Biochemist: Which surface of the target, a DUF4224 domain-containing protein from Pseudomonadota, does this antibody Fv cover?

The target sequence is MFLTEEEVAELTGYKRARDQVRWLERERFGFVIDGNGRPKVLREVVLARLGSVSSKRKEPQLRLA

The starting Fv is VH: QVQLVQSGAEVKKPGASVKVSCKASGYTFTDHYMHWVRQAPGQGLEWIGYINIEYGTTHYNQKFKNRVTMTRDTSTSTAYMELSRLRSEDTAVYYCARAEVDDETLSELFDIWGQGTTLTVSS VL: DIQMTQSPSSLSASVGDRVTITCKASQSLSVDGNNYLNWYQQKPGKAPKLLIYAASSLQSGVPSRFSGSGSGTDFTLTISPVQAEDFATYYCQQENDYPYTFGAGTKLELK

Backbone model:
């Protein structure tokens, strides 16, 4: 499902919607803006970007992009 | 020198569409967002929306969401705003404005504006 | 939408006067200690010109006779002393939330 407002603020480090949107665009996350101007981010999108393979491997994650 | 040069005045009938261009020079076009703002005769300013020039993503004032399309051509450093299904209340001067982000406050500064494009919508 | 109420709608002044223009927002414009309120000047037939950002920060190239203050919902633009080139219309604009909105403007006229 979508991240909560608090989770979006935690992910982006910003509370103002405009700053959150700017961050999401720059970091190339998929998101949509709802009718109230709030960025909506799927939890699956975050997990795919941040929860990649290396958390289950013994090898270092030296090539994060 | 940094400047934004807009296309010339337009006269349209209700129901038509208009596409206004905004050509940027003197700076790296893809480093800034472009906003569009309009001003009806004798009235104040109204924000229409923006385009992220680098990625082409947009956000529109919901008042215009069904009728406005913002695009850009990075090869010509030109932003575009198209407004469809025109009505007489769309008569206004349309401005493009470059946004500069202040690193400390994160304020969006409309620091450079185009000269404006006058749109007249009349039967 | 955040409504922006400017006052007065117009005023007359002489060169050398101190003038104050106010802007009131329907919701707080403050987030994490920053005030997302800007001031623009517009002369007839010209595009707006940025004067003040973040409520009180002076834009580069703008004379120090312009100053901004306020926080939360209540903001003030002060021009002191007024010069001949300052007769224009002044707009506040909020960027705290979408859609960005402007006040209706304050016209400063020569007395």
């Amino acid at each position: 499902m979508f991240l909560t407002e608090e989770e979006v603020a935690e992910l982006t480090g910003y509370k103002r919607a405009r700053d959150q949107v700017r961050w999401l665009e720059r970091e190339r996350f998929g998101f949509v803006i709802d009718g109230n101007g709030r960025p909506k981010v799927l939890r699956e999108v975050v997990l795919a970007r941040l929860g990649s393979v290396s958390s289950k491997r013994k090898e270092p994650q030296l090539r994060l992009a | 020198q940094v400047q934004l040069v807009q296309s010339g005045a337009e006269v349209k009938k209700p129901g038509a569409s208009v596409k206004v261009s905004c050509k940027a020079s003197g700076y790296t076009f893809t480093d800034h967002y472009m906003h569009w703002v309009r001003q009806a005769p004798g009235q104040g300013l109204e924000w229409i929306g923006y385009i992220n020039i680098e990625y082409g993503t947009t956000h529109y004032n919901q008042k215009f969401k069904n009728r406005v399309t913002m695009t850009r051509d990075t090869s010509t450093s030109t932003a575009y705003m198209e407004l469809s299904r025109l009505r007489s209340e769309d008569t206004a001067v349309y401005y493009c404005a470059r946004a500069e982000v202040d690193d400390e406050t994160l304020s969006e500064l409309f620091d450079i504006w185009g000269q404006g494009t006058t749109l007249t919508v009349s039967s | 939408d955040i409504q922006m109420t400017q006052s007065p709608s117009s005023l007359s002044a002489s060169v050398g006067d101190r003038v104050t223009i106010t802007c009131k927002a329907s919701q707080s414009l403050s987030v994490d200690g920053n005030n997302y309120l800007n001031w623009y000047q517009q002369k007839p037939g010209k595009a707006p010109k940025l004067l003040i950002y973040a409520a009180s920060s002076l834009q580069s190239g703008v004379p120090s006779r312009f100053s901004g203050s306020g926080s939360g919902t209540d903001f003030t633009l002060t021009i002191s002393p007024v010069q001949a080139e300052d007769f224009a219309t002044y707009y506040c604009q909020q960027e705290n939330d979408y859609p960005y909105t402007f006040g209706a403007g304050t016209k400063l006229e020569l007395k």

Structural biologist: It covers a largely basic patch: the Tyr14–Arg16 loop, a helix bearing Arg18, Asp19, Arg22 and Glu25, and the strands and turn from Ile33 to Arg38. All structures and binding effects here are computed predictions, with no measurements behind them. Antibody residues take H: or L: for heavy or light chain, numbered sequentially along each; target residues have no prefix.

Biochemist: What does L:p.Glu95Trp do in CDR-L3?

Structural biologist: It ranks worse than the start. L:Glu95 forms a salt bridge and a backbone hydrogen bond with Arg16. The mutant cannot be placed reliably, so blaming the lost charge is an inference.

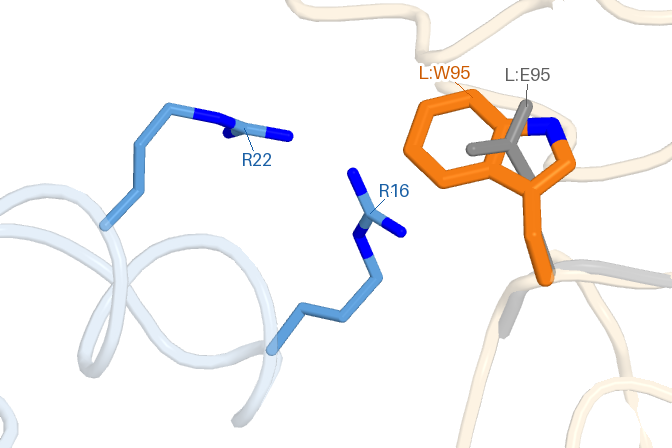
L:p.Glu95Trp is overlaid on the earlier pose near Arg16 and Arg22, with the old side chain gray, the new orange and target residues blue. Each close-up shows one of several predicted models, with close polar atoms joined by dashes; the text follows the consensus of the predictions, so the two can differ.

Biochemist: And H:p.Tyr33His in CDR-H1?

Structural biologist: That is expected to reduce affinity. The tyrosine lies against Arg18 and Glu25, hydrogen-bonding to the latter. Histidine may be too short, though its placement is uncertain.

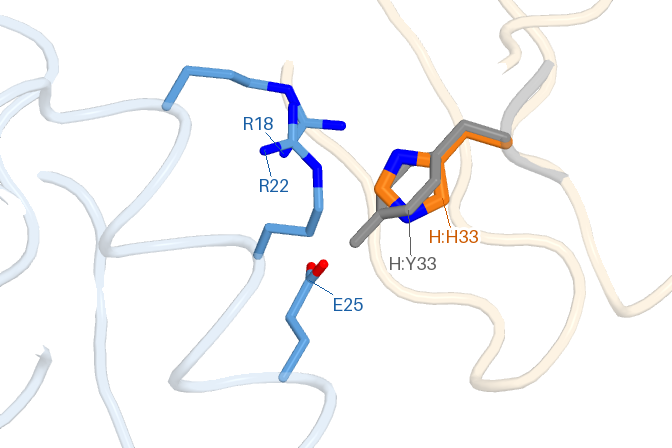
H:p.Tyr33His is overlaid on the earlier pose near Arg18, Arg22 and Glu25.

Biochemist: What about L:p.Val31Thr in CDR-L1?

Structural biologist: The modelled interaction gets stronger. Valine only grazes Lys15 and Arg16, whereas threonine settles against both, perhaps because a polar group suits this charged loop. Neighbouring L:Asp32 trades its Lys15 salt bridge for a hydrogen bond to that residue's backbone, and now sits near the like-charged Asp19. This mutant becomes the parent sequence, the basis for edits and comparisons.

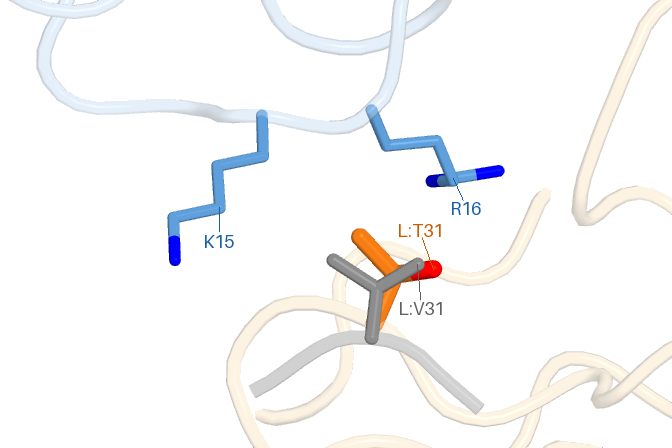
L:p.Val31Thr is shown with Lys15 and Arg16.

Biochemist: How does H:p.Tyr55Phe fare together with L:p.Tyr36Lys?

Structural biologist: The pair ranks far worse. In the parent sequence, H:Tyr55 in CDR-H2 contacts Glu25, and L:Tyr36 in CDR-L1 rests on Arg16. Lysine might repel that arginine, but this mutant gives no dependable structure and cannot separate the edits.

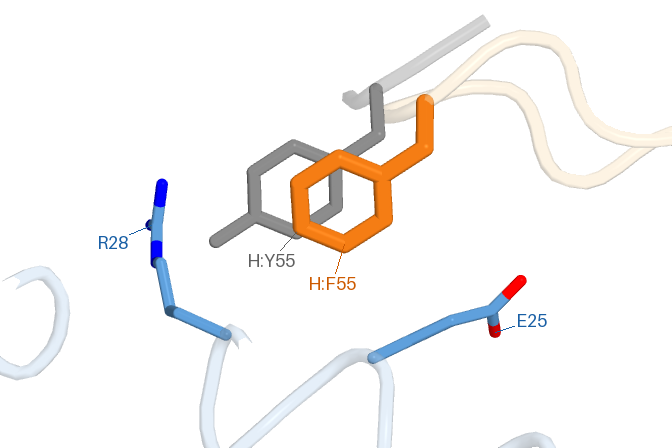
H:p.Tyr55Phe appears beside Glu25 and Arg28.

Biochemist: What happens with H:p.Glu108Tyr in CDR-H3?

Structural biologist: It is predicted to be strongly deleterious. The glutamate lies against Arg18 and forms a salt bridge with it. A bulky neutral ring cannot supply that pairing, a plausible explanation, although the mutant's binding geometry is unresolved.

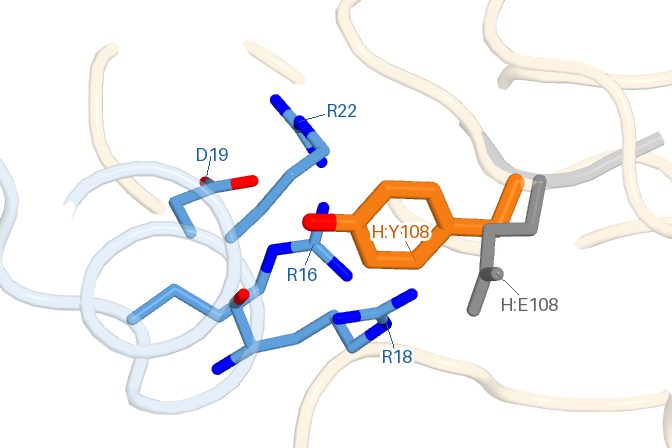
H:p.Glu108Tyr is overlaid on the earlier pose near Arg16, Arg18, Asp19 and Arg22.

Biochemist: And L:p.Asp32Gly in CDR-L1?

Structural biologist: The modelled interaction gets much weaker. Aspartate contacts Lys15 and hydrogen-bonds to its backbone, while glycine keeps no lasting hold on the target. Those contacts apparently outweigh any repulsion from Asp19, and glycine may also loosen the loop.

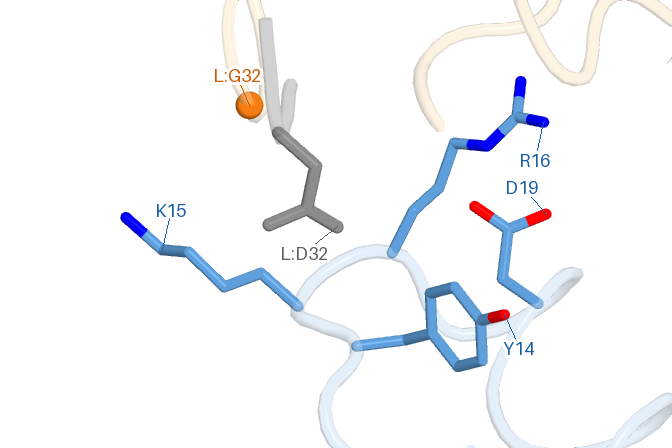
L:p.Asp32Gly is shown with Tyr14, Lys15, Arg16 and Asp19.

Biochemist: How about H:p.Leu106Ile in CDR-H3?

Structural biologist: It ranks worse. Isoleucine retains leucine's backbone hydrogen bond to Arg16 and its contact with Asp19, but loses Tyr14. Branching nearer the backbone probably keeps it from reaching that ring.

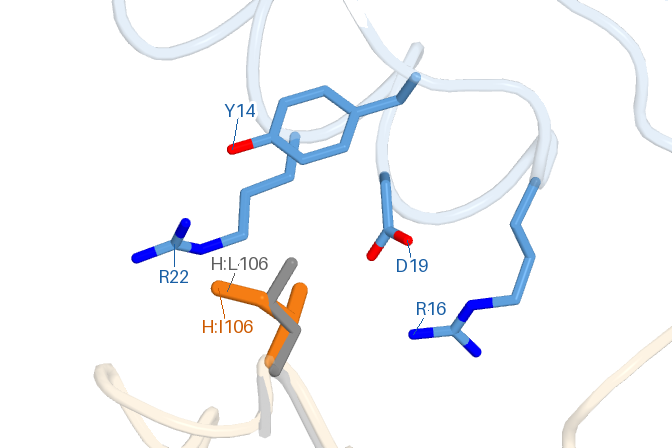
H:p.Leu106Ile appears with Tyr14, Arg16, Asp19 and Arg22.

Biochemist: What does L:p.Tyr98Glu do in CDR-L3?

Structural biologist: It is expected to reduce affinity. Tyrosine packs against Arg18 and Gly37; glutamate merely brushes those and Asn36. The heavy chain gains contacts with Arg18 and Arg22, though H:Glu108 loses its packing against Arg18. Even on this basic surface, the ring seems more useful here than an extra acid.

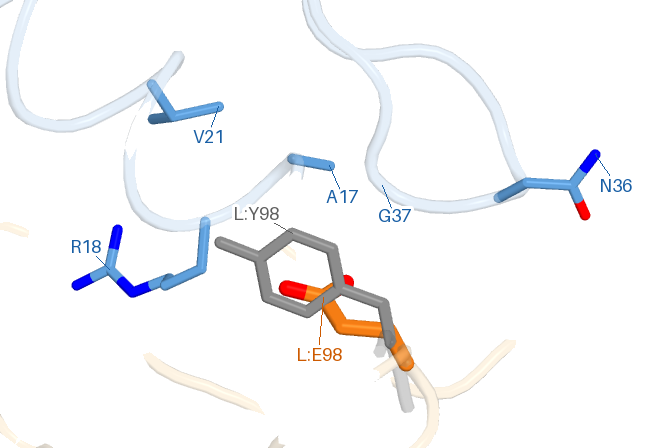
L:p.Tyr98Glu is shown with Ala17, Arg18, Val21, Asn36 and Gly37.

Biochemist: And H:p.Tyr55Phe alone?

Structural biologist: That is predicted to be beneficial, and it joins L:Thr31 in the parent sequence. Either ring rests on Glu25, so the contacts do not explain the gain. The result does point to L:Lys36 as the liability in the earlier pair.

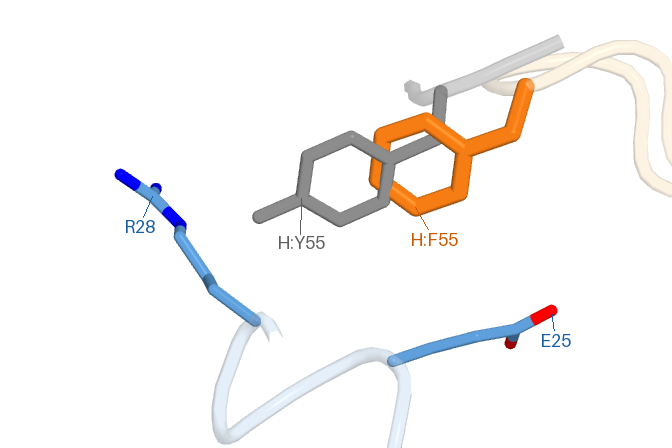
H:p.Tyr55Phe is shown with Glu25 and Arg28.

Biochemist: What about H:p.Thr58Pro with H:p.His59Tyr in CDR-H2?

Structural biologist: Together they rank worse. Proline loses threonine's marginal contact with Ile33. Tyrosine preserves histidine's contacts with Asn36 and Gly37 and adds a hydrogen bond to the Gly35 backbone, but also leaves Ile33. Lost hydrophobic packing or proline's rigidity could matter; neither edit is isolated.

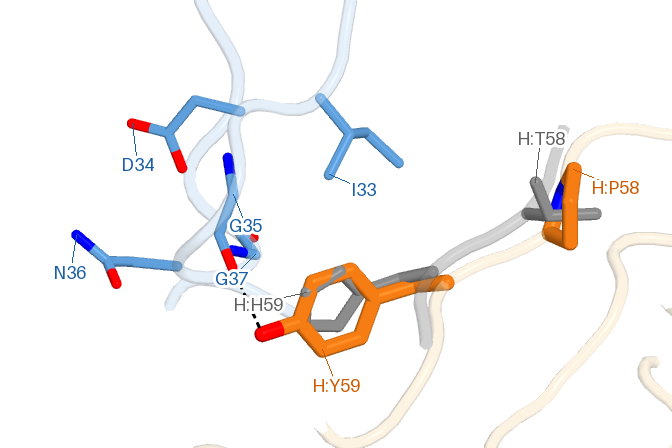
H:p.Thr58Pro and H:p.His59Tyr appear beside the stretch from Ile33 to Gly37.

Biochemist: How do H:p.Tyr33Trp and L:p.Asp32Leu fare together?

Structural biologist: They are expected to reduce affinity sharply. Tryptophan contacts Arg18, Val21 and Arg22 but gives up Glu25, hydrogen bond included. Leucine still touches Lys15 but loses the bond to its backbone and the parent sequence's Tyr14 contact. L:Tyr36 also loses a hydrogen bond to Asp19. Bulk seems a poor replacement for these polar interactions, though each edit's share is unknown.

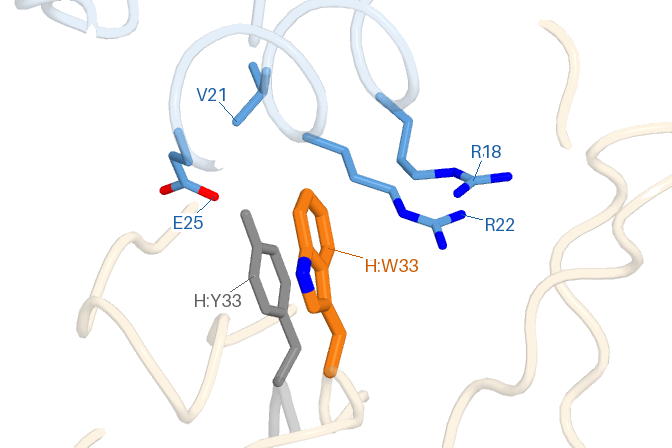
H:p.Tyr33Trp is shown with Arg18, Val21, Arg22 and Glu25.

Biochemist: What happens with L:p.Tyr36Arg?

Structural biologist: The modelled interaction gets far weaker. Arginine replaces tyrosine's hydrogen bond to Asp19 with a salt bridge, but still lies against Arg16, bringing positive charges together. Repulsion probably dominates, which also fits the lysine mutant.

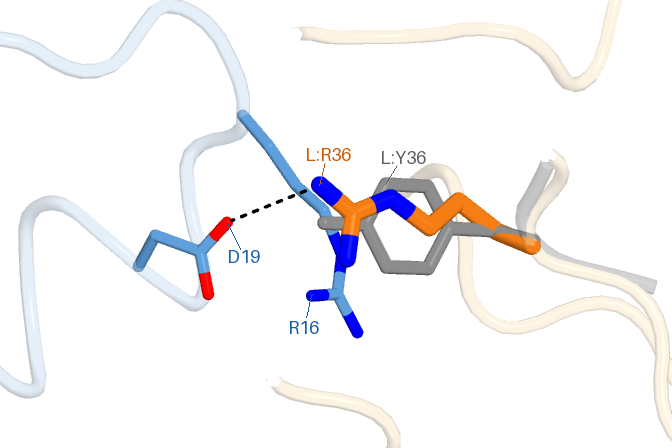
L:p.Tyr36Arg appears with Arg16 and Asp19.

Biochemist: And L:p.Tyr36Gln?

Structural biologist: It is predicted to be deleterious. Glutamine stays against Arg16 and hydrogen-bonds to Arg18 instead of Asp19. New hydrogen bonds appear elsewhere, but H:Tyr33 loses its packing with Arg18 and Glu25, as does H:His59 with Ile33. A ring at L:36 may help seat the wider interface.

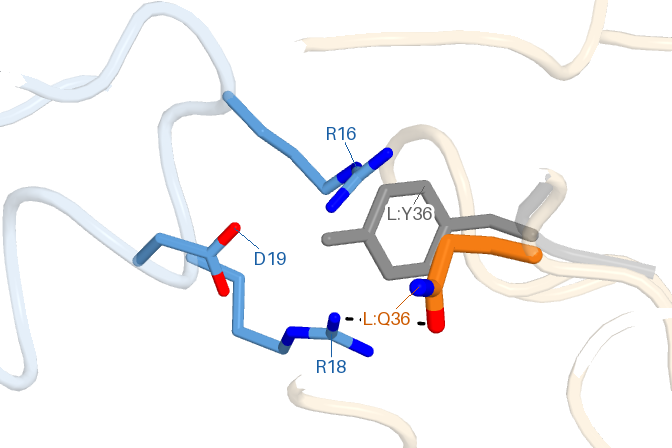
L:p.Tyr36Gln is shown with Arg16, Arg18 and Asp19.

Biochemist: What about L:p.Tyr36Phe with L:p.Glu95Asp?

Structural biologist: This pair is expected to enhance affinity, and both edits enter the parent sequence. Phenylalanine keeps a ring on Arg16 without the Asp19 hydrogen bond, while the shorter acid preserves the salt bridge and backbone hydrogen bond to Arg16. No new contact accounts for the gain, and neither edit can be credited alone.

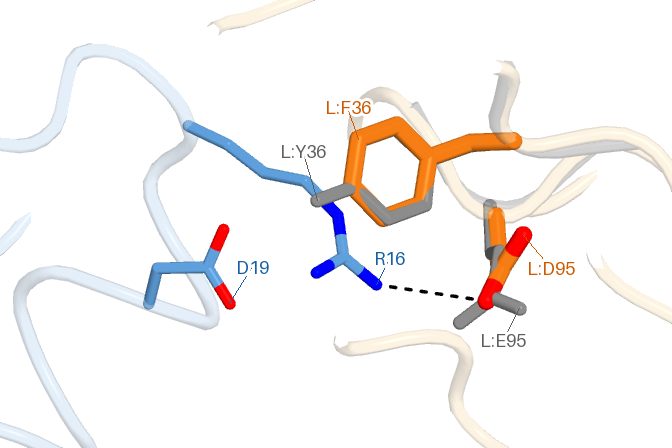
L:p.Tyr36Phe and L:p.Glu95Asp appear with Arg16 and Asp19.

Biochemist: What does H:p.Tyr50Lys do in CDR-H2?

Structural biologist: It ranks far worse. In the parent sequence, this tyrosine only skims Ile33, whereas lysine puts a positive charge near Arg18. H:His59 also loses its Asn36 packing and its hydrogen bond to the Gly37 backbone. Repulsion and those losses seem to outweigh gains such as a salt bridge between H:Glu54 and Arg28.

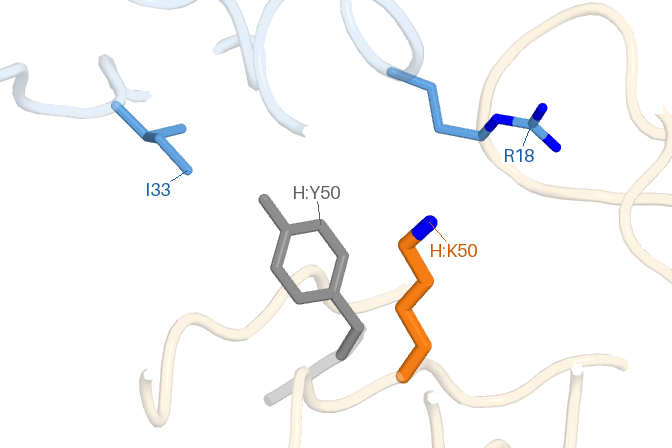
H:p.Tyr50Lys is shown with Arg18 and Ile33.

Biochemist: Which design ranks best overall?

Structural biologist: The one carrying H:p.Tyr55Phe, L:p.Val31Thr, L:p.Tyr36Phe and L:p.Glu95Asp. It ranks far better than the start, and its interface is predicted with confidence.

Its sequence is VH: QVQLVQSGAEVKKPGASVKVSCKASGYTFTDHYMHWVRQAPGQGLEWIGYINIEFGTTHYNQKFKNRVTMTRDTSTSTAYMELSRLRSEDTAVYYCARAEVDDETLSELFDIWGQGTTLTVSS VL: DIQMTQSPSSLSASVGDRVTITCKASQSLSTDGNNFLNWYQQKPGKAPKLLIYAASSLQSGVPSRFSGSGSGTDFTLTISPVQAEDFATYYCQQDNDYPYTFGAGTKLELK

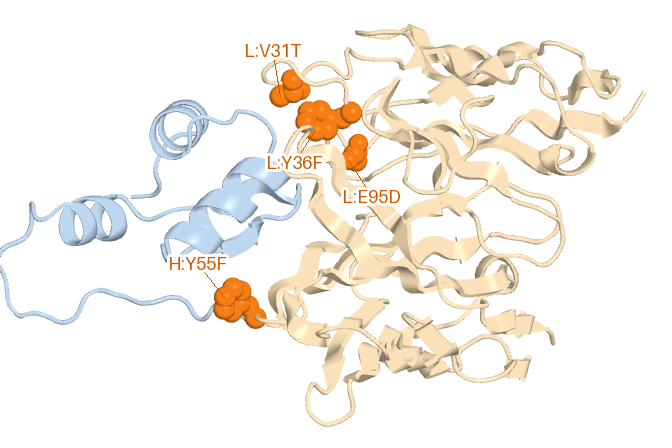
The final complex shows the target in pale blue and the binder in pale orange, with side chains that differ from the start as orange spheres.

Biochemist: So what does this target want from a binder?

Structural biologist: The predictions favor well-placed acids facing its arginines, particularly L:Asp95 at Arg16 and H:Glu108 at Arg18. H:Asp103 and L:Asp97 also pair with Arg22 and Arg38, though no mutant probes them. Around these charges, they favor rings: L:Phe36 on Arg16, H:Tyr33 across Arg18 and Glu25, H:Phe55 on Glu25, and L:Tyr98 and probably H:His59 by Gly37. Along the Tyr14–Arg16 loop, they prefer small, polar L:Thr31, hydrogen-bonding L:Asp32 and the reach of H:Leu106. They argue against positive charges at L:36 or H:50, aromatic replacements for the acids at L:95 or H:108, and trading close packing for extra polar contacts.